The starting design is a 113-residue nanobody modelled against protein archease from an unclassified deltaproteobacterium. It sits over a target helix and the loops and strand beside it, using all three CDRs and part of its framework. Every structure and effect described here is computed: each verdict comes from a predicted complex, with no experiment behind it.

Target sequence: MGYELVEHTADIGIRVWADDAKGLFEEAARGFFDIITDIKNVTAQIERTVTVRGSGWEEVMVAWLTELLYLYEVKGLLFCDFSVAEADRGKVKGIARGERFNEKRHSIKTVVKAVTYHQLEIREQDGRWHTQIIFDI

Starting nanobody: QVQLQESGGGLVQAGGSLRLSCAASGNTSRIYALGWYRQAPGKEREFVAAIRYDGITYYADSVKGRFTISRDNAKNTVYLQMNSLKPEDTAVYYCASGGLQYWGQGTQVTVSS

Predicted starting complex, target first:
Amino acid sequence: MGYELVEHTADIGIRVWADDAKGLFEEAARGFFDIITDIKNVTAQIERTVTVRGSGWEEVMVAWLTELLYLYEVKGLLFCDFSVAEADRGKVKGIARGERFNEKRHSIKTVVKAVTYHQLEIREQDGRWHTQIIFDI
Amino acid sequence: QVQLQESGGGLVQAGGSLRLSCAASGNTSRIYALGWYRQAPGKEREFVAAIRYDGITYYADSVKGRFTISRDNAKNTVYLQMNSLKPEDTAVYYCASGGLQYWGQGTQVTVSS
């Protein structure tokens, strides 16, 4: 008896955990940008306030990461530091800190097409928050 | 490397229209978003419009309702239809890829009153 797992080559994801919802959104954003670029090469020189809304935790998470993706794609901002001030089932408000893309200092590791709902579930278990987020690449 | 080439700029009277094109070539498999940015003399470059591979669009408030961005993925080309042009739209218009990694050389748009 046996089986073998086959790796998916079309997607990449992160597994994220934190001690509260605010931390979960902060760490998800940190992991997201570490997929896009080498986050240690990004310095926190520019701030952007991000407020997003949705119906439930999963929609708010997708909205959060999708707005950050927009700021990267359209404004050329790479982020390395995140402070979430408000997080609930309908809203997240936080500050993202980073700098403009600079070809002499930054390289892009992965081009993310979309943040997906695929297998997305945010859960709290024994005082720990967990999620897995899959990106379309 | 990716190359972006703008075309369609020129001189037009206020109230008129122009259509800009941005053709992408080279390693285009890594281009998921393309956008238009403009720079007037003595000003910083500013965002105008962008479109993602999946067709989602973004517009600066100053151009909403007047400009329409579209794309032809088969040709790796993005279009900016500019209607109801105003003198304040006068600028060099640049095409750029997502994350602002690659830029075109720019095309001049001049709107006379």

Residues are numbered sequentially along each chain, with no antibody numbering scheme. Against the target's helix, the nanobody's framework residue Tyr37 hydrogen-bonds to the backbone of Val74, and Phe47 rests on that same valine. In CDR2, Tyr58 lies against target Tyr70 and Val74, while Arg52 forms a salt bridge with Glu73 and a hydrogen bond to the backbone of Lys113, in the strand. Tyr32 of CDR1 meets target Val111 and Lys113.

In CDR3, Gly99 makes a backbone-to-backbone hydrogen bond with target Glu73, Leu100 covers target Lys75 and Gly76, and Gln101 reaches the target's loop residues Phe101 and Ile108. Each step mutates the nanobody and is compared with the baseline, the best design up to that point.

The first step is p.Ser97Arg in CDR3, and predicted affinity is far lower. Ser97 only grazes target Glu73, and with arginine in its place the nanobody has no reliable placement on the target. A positive charge near a glutamate looks attractive on paper, but arginine is much longer than serine and probably cannot be accommodated at the base of this loop.

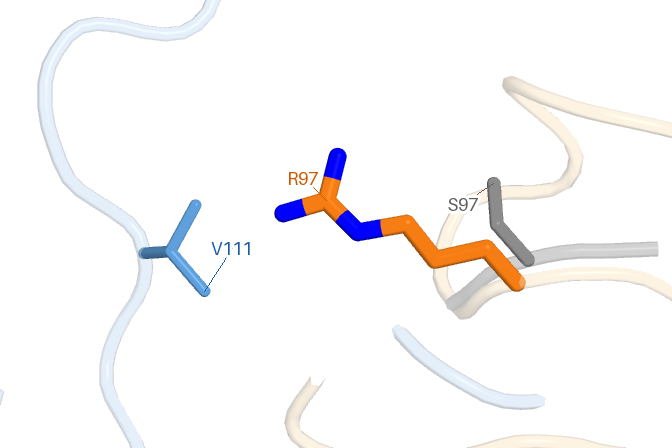
Close-up of p.Ser97Arg with target Val111, showing the old side chain in gray, the new one in orange and the target in blue. Here and below, any dashes link polar atoms that lie close in one sampled model; the discussion ignores those that don't recur across predictions.

The next step combines p.Tyr32Glu and p.Ala33Val in CDR1 with p.Gln101Arg in CDR3, and the modelled interface improves. Glu32 keeps the tyrosine's contacts with target Val111 and Lys113. Val33 sits against target Glu73, which alanine scarcely reached, and Arg101 lies on target Phe101 and Ile108 as glutamine did. Meanwhile, the nanobody's Arg52 loses its salt bridge to Glu73.

An acid near a lysine, a fuller side chain at 33 and a flat guanidinium group near an aromatic ring could each help, but this step cannot separate them. All three mutations enter the baseline.

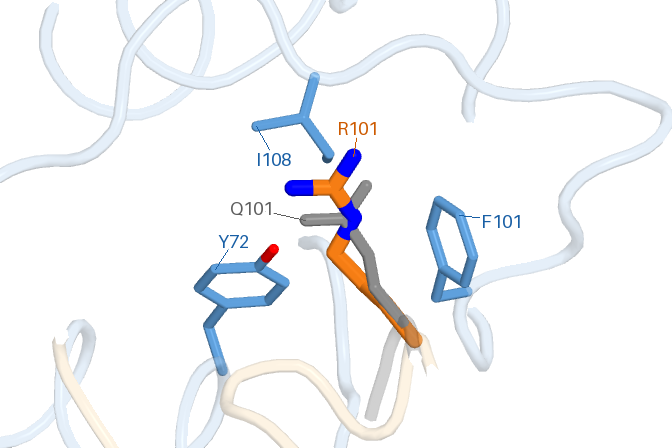
Close-up of p.Gln101Arg with target Tyr72, Phe101 and Ile108.

With p.Leu100Ile in CDR3, predicted binding is much weaker. Leucine lies across target Lys75 and Gly76 at the end of the helix, whereas the isoleucine variant finds no convincing pose. The two side chains have the same size and similar hydrophobicity, so shape is the likely issue. Isoleucine branches right beside the backbone, which may crowd a loop that runs close to the target.

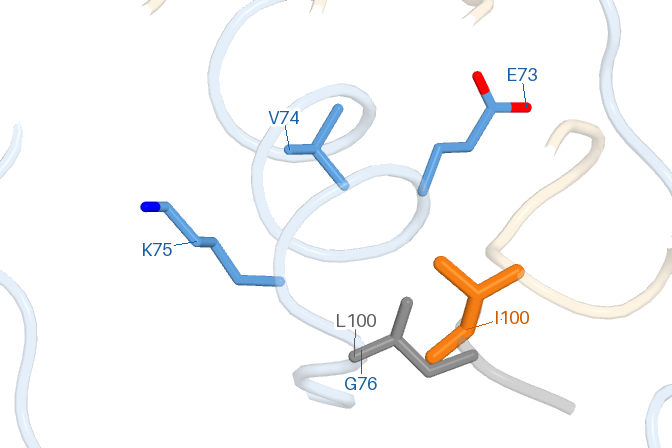
Close-up of p.Leu100Ile with target Glu73, Val74, Lys75 and Gly76.

The mutation p.Arg101Tyr is predicted to destabilize the complex severely. Arginine rests on target Phe101 and Ile108, and with tyrosine the binding arrangement becomes uncertain. Hydrophobic partners might seem to invite a ring, but both glutamine and arginine support a pose here, which suggests that a flexible chain with a polar tip fits better.

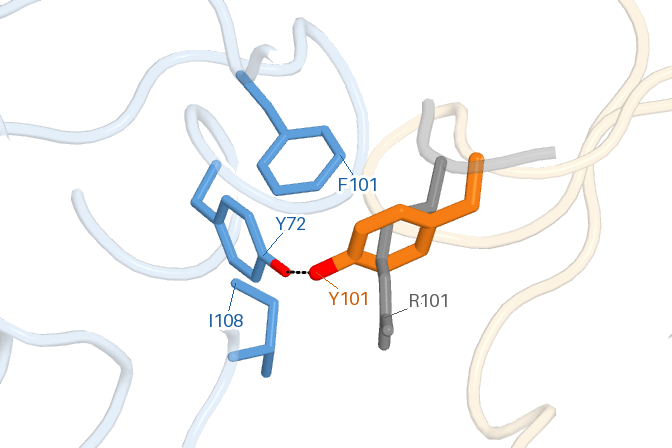
Close-up of p.Arg101Tyr with target Tyr72, Phe101 and Ile108.

In CDR2, p.Tyr58Ile makes the modelled interface deteriorate sharply. The tyrosine spans target Tyr70 and Val74, one helical turn apart, and the variant cannot be placed with confidence. Isoleucine is hydrophobic too, but it presumably lacks the reach and flat face needed to cover both residues.

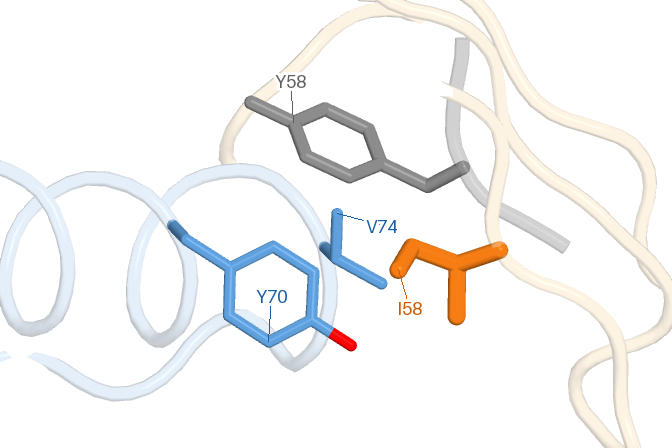
Close-up of p.Tyr58Ile with target Tyr70 and Val74.

Three CDR3 mutations come together in p.Gly98Tyr, p.Leu100Tyr and p.Arg101Ile, and predicted affinity is far lower. In the baseline, Gly98 brushes target Tyr72 and Glu73, Leu100 covers Lys75 and Gly76, and Arg101 meets Phe101 and Ile108. No dependable pose remains after the change. Two added rings may overfill the space around this short loop, although the loss cannot be assigned to any one mutation.

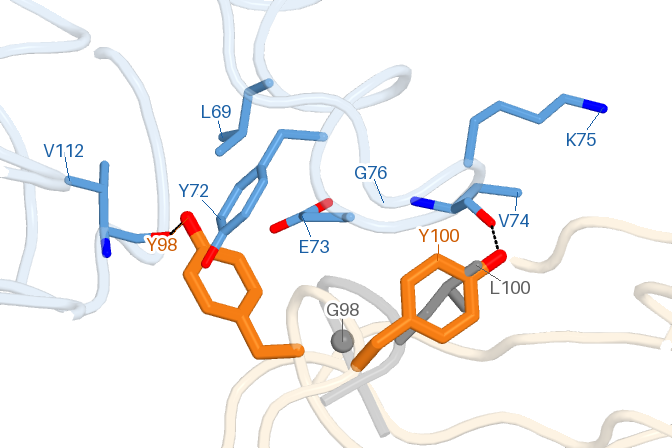
Close-up of p.Leu100Tyr and p.Gly98Tyr with target Leu69, Tyr72, Glu73, Val74, Lys75, Gly76 and Val112.

The single mutation p.Gly98Pro gives much weaker predicted binding. The glycine has only marginal contact with target Tyr72 and Glu73, yet the proline variant has no well-defined position on the target. Glycine takes up little room and permits backbone angles that proline forbids. A plausible reading is that this freedom lets the neighbouring Gly99 make its backbone hydrogen bond with target Glu73.

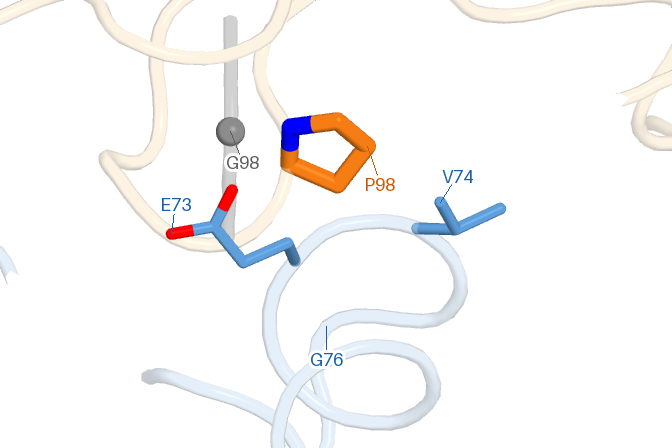
Close-up of p.Gly98Pro, laid onto the baseline's pose, with target Glu73, Val74 and Gly76.

Back in CDR2, p.Ala50Ser is predicted to destabilize the complex greatly. Ala50 just reaches target Val74, and adding a hydroxyl leaves the pose unresolved. So light a contact does not explain so large an effect. One possibility is that a polar group is unwelcome beside the nonpolar contacts that the nanobody's Phe47 and Tyr58 make with that valine.

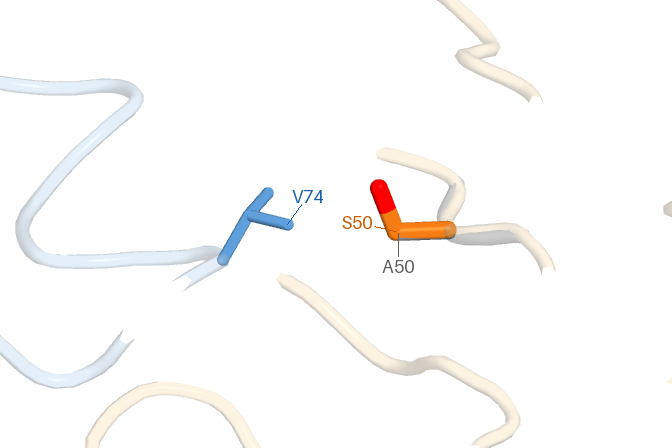
Close-up of p.Ala50Ser, laid onto the baseline's pose, with target Val74.

For p.Arg101Lys, predicted affinity is lower. Lysine retains the contact with target Phe101 but gives up the one with Ile108. Since the charge is unchanged, the difference probably lies in shape, with arginine's longer side chain and broad tip covering more of the patch. The loss is milder than with tyrosine, consistent with a preference for flexible, polar-ended side chains.

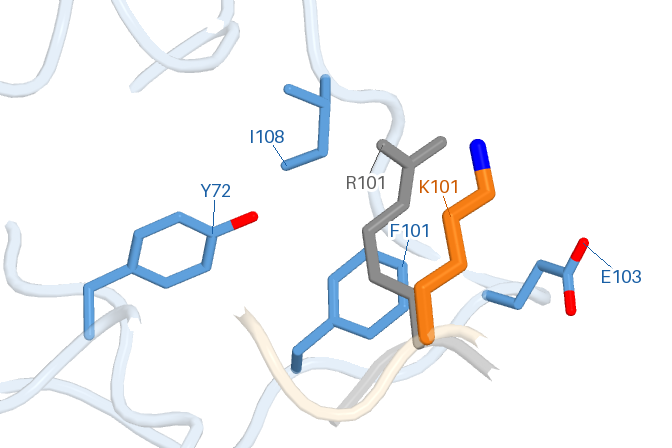
Close-up of p.Arg101Lys with target Tyr72, Phe101, Glu103 and Ile108.

When p.Gly98Arg, p.Leu100Ile and p.Arg101Leu are made together, the modelled interface deteriorates markedly. No trustworthy pose replaces the baseline's CDR3 contacts with the end of the target helix and with target Phe101 and Ile108. Isoleucine at 100 has already had this effect alone, so the step says little about arginine at 98 or leucine at 101, except that together they do not rescue it.

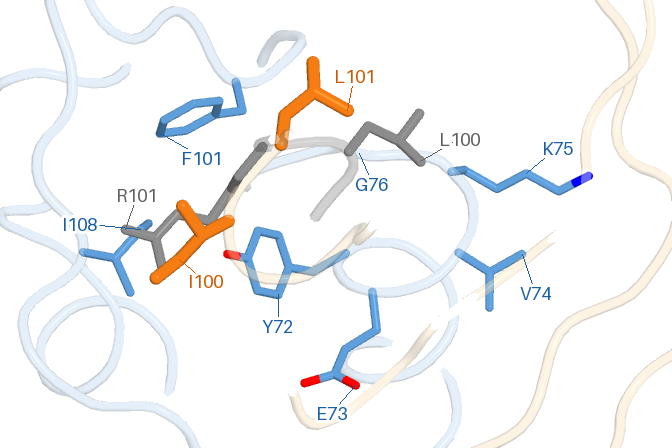
Close-up of p.Leu100Ile and p.Arg101Leu, laid onto the baseline's pose, with target Tyr72, Glu73, Val74, Lys75, Gly76, Phe101 and Ile108.

Another step changes all three CDRs through p.Arg30Ser, p.Tyr58Trp and p.Arg101Phe, and predicted binding is far weaker. In the baseline, Arg30 lies against the like-charged target Lys113, Tyr58 against Tyr70 and Val74, and Arg101 against Phe101 and Ile108. The variant's placement is too uncertain to read contacts from. Phenylalanine at 101 resembles the tyrosine tried earlier, and tryptophan may be too large at 58, but none of the three mutations is tested separately.

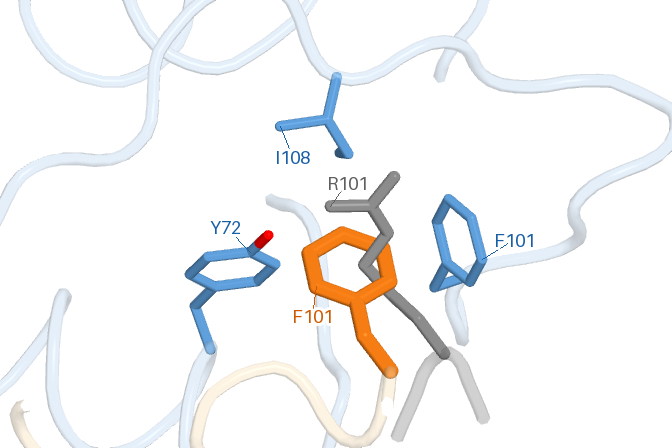
Close-up of p.Arg101Phe with target Tyr72, Phe101 and Ile108.

After p.Val33Gly in CDR1, predicted affinity is essentially unchanged. Valine's contact with target Glu73 disappears, and glycine makes no lasting contact of its own. Next door, the nanobody's Glu32 leaves target Lys113, settles against Tyr72 and Glu73, and hydrogen-bonds to Tyr72. These gains may offset the losses, suggesting that this part of CDR1 has more than one workable arrangement. The baseline keeps Val33.

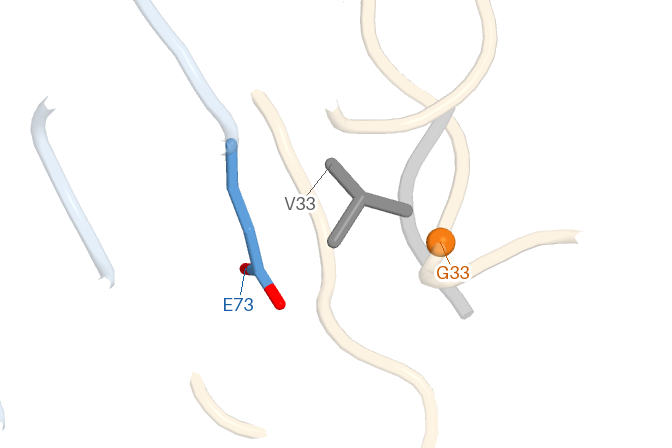
Close-up of p.Val33Gly with target Glu73.

The combination of p.Glu32Asp, p.Gly98Leu and p.Leu100Asp is predicted to destabilize the complex heavily. Glu32 had reached target Val111 and Lys113, Gly98 had skimmed Tyr72 and Glu73, and Leu100 had covered Lys75 and Gly76, but the variant adopts no credible pose. A shorter acid at 32, bulk at 98 and lost hydrophobic surface at 100 could each contribute. Any attraction between Asp100 and target Lys75 is evidently not enough in this combination.

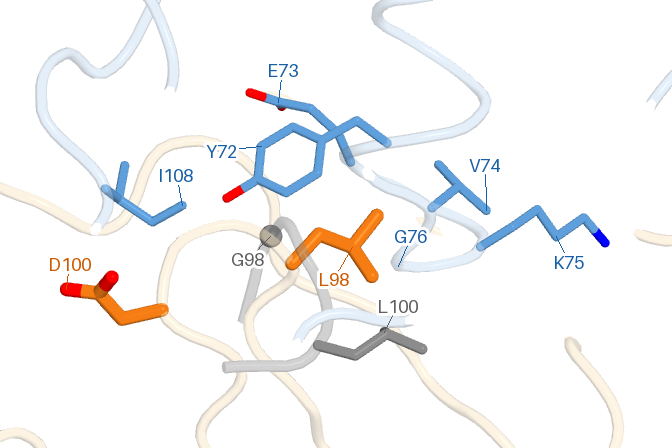
Close-up of p.Leu100Asp and p.Gly98Leu, laid onto the baseline's pose, with target Tyr72, Glu73, Val74, Lys75, Gly76 and Ile108.

With p.Arg30Gly in CDR1, predicted binding is stronger. Arginine pressed against target Lys113, holding two positive charges close together, while glycine makes only a faint contact with target Val111. Relief of that repulsion probably outweighs the lost packing. Serine also removed this charge earlier, but its two companion mutations may have masked any benefit. Gly30 joins the baseline.

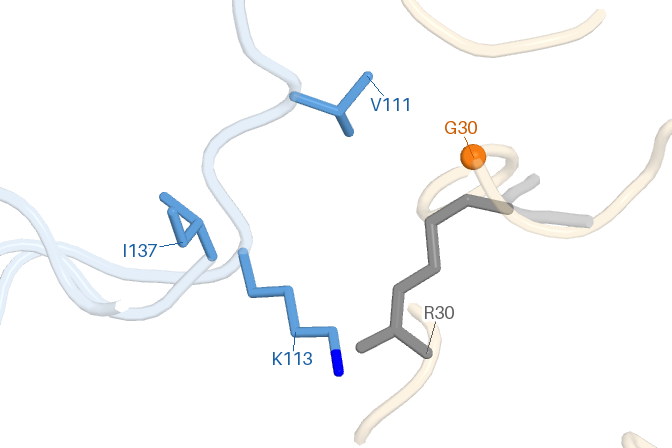
Close-up of p.Arg30Gly with target Val111, Lys113 and Ile137.

The CDR2 mutation p.Ile56Thr is predicted to stabilize the complex. Neither isoleucine nor threonine has a persistent contact with the target, so the contacts do not explain the gain. Threonine keeps the branched shape with a more polar surface, which might suit the loop itself. The mutation is carried forward.

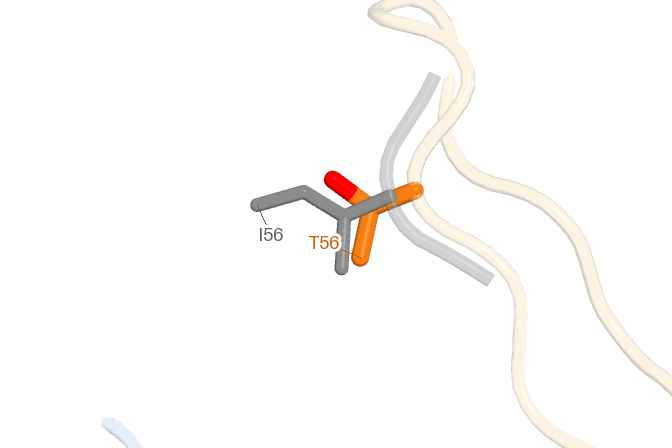
Close-up of p.Ile56Thr, with no target residue near enough to be drawn.

This baseline is the best design overall, carrying p.Arg30Gly, p.Tyr32Glu, p.Ala33Val, p.Ile56Thr and p.Gln101Arg. Its predicted affinity is far higher than that of the starting design, and its interface is modelled with confidence.

Final nanobody: QVQLQESGGGLVQAGGSLRLSCAASGNTSGIEVLGWYRQAPGKEREFVAAIRYDGTTYYADSVKGRFTISRDNAKNTVYLQMNSLKPEDTAVYYCASGGLRYWGQGTQVTVSS

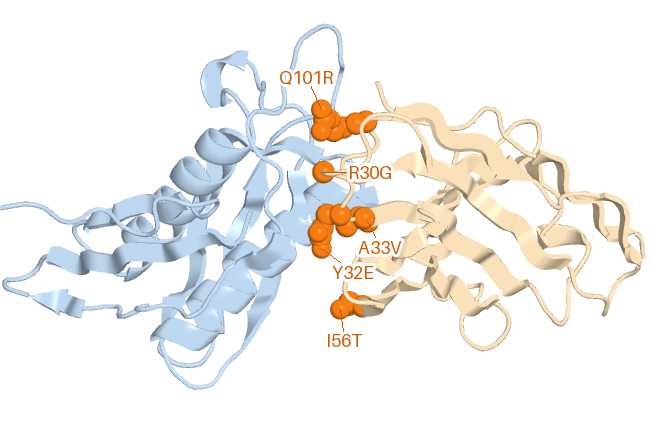
The whole final complex, with the target in pale blue, the nanobody in pale orange and the side chains that differ from the start as orange spheres.

The predictions favor a binder centred on target Glu73 and Val74. Around Val74, that means tyrosine at nanobody position 58 and alanine at 50, alongside Tyr37 and Phe47, which keep their contacts but were never varied. In CDR3, they favor a small serine at 97, glycines at 98 and 99 with the backbone hydrogen bond to Glu73, and leucine at 100 over target Lys75 and Gly76. At 101, arginine covers target Phe101 and Ile108 better than lysine does.

Near target Lys113, the favored design has no positive charge at 30, a glutamate at 32 against the lysine, and Arg52 hydrogen-bonded to its backbone. Position 33 accepts valine or glycine, and threonine is preferred to isoleucine at 56 for reasons that remain unclear. The predictions argue against arginine at 30 or 97, a hydroxyl at 50, isoleucine at 58 or 100, proline at 98 and tyrosine at 101. Across the core of this site, a close match in shape appears to matter more than added bulk or a promising charge.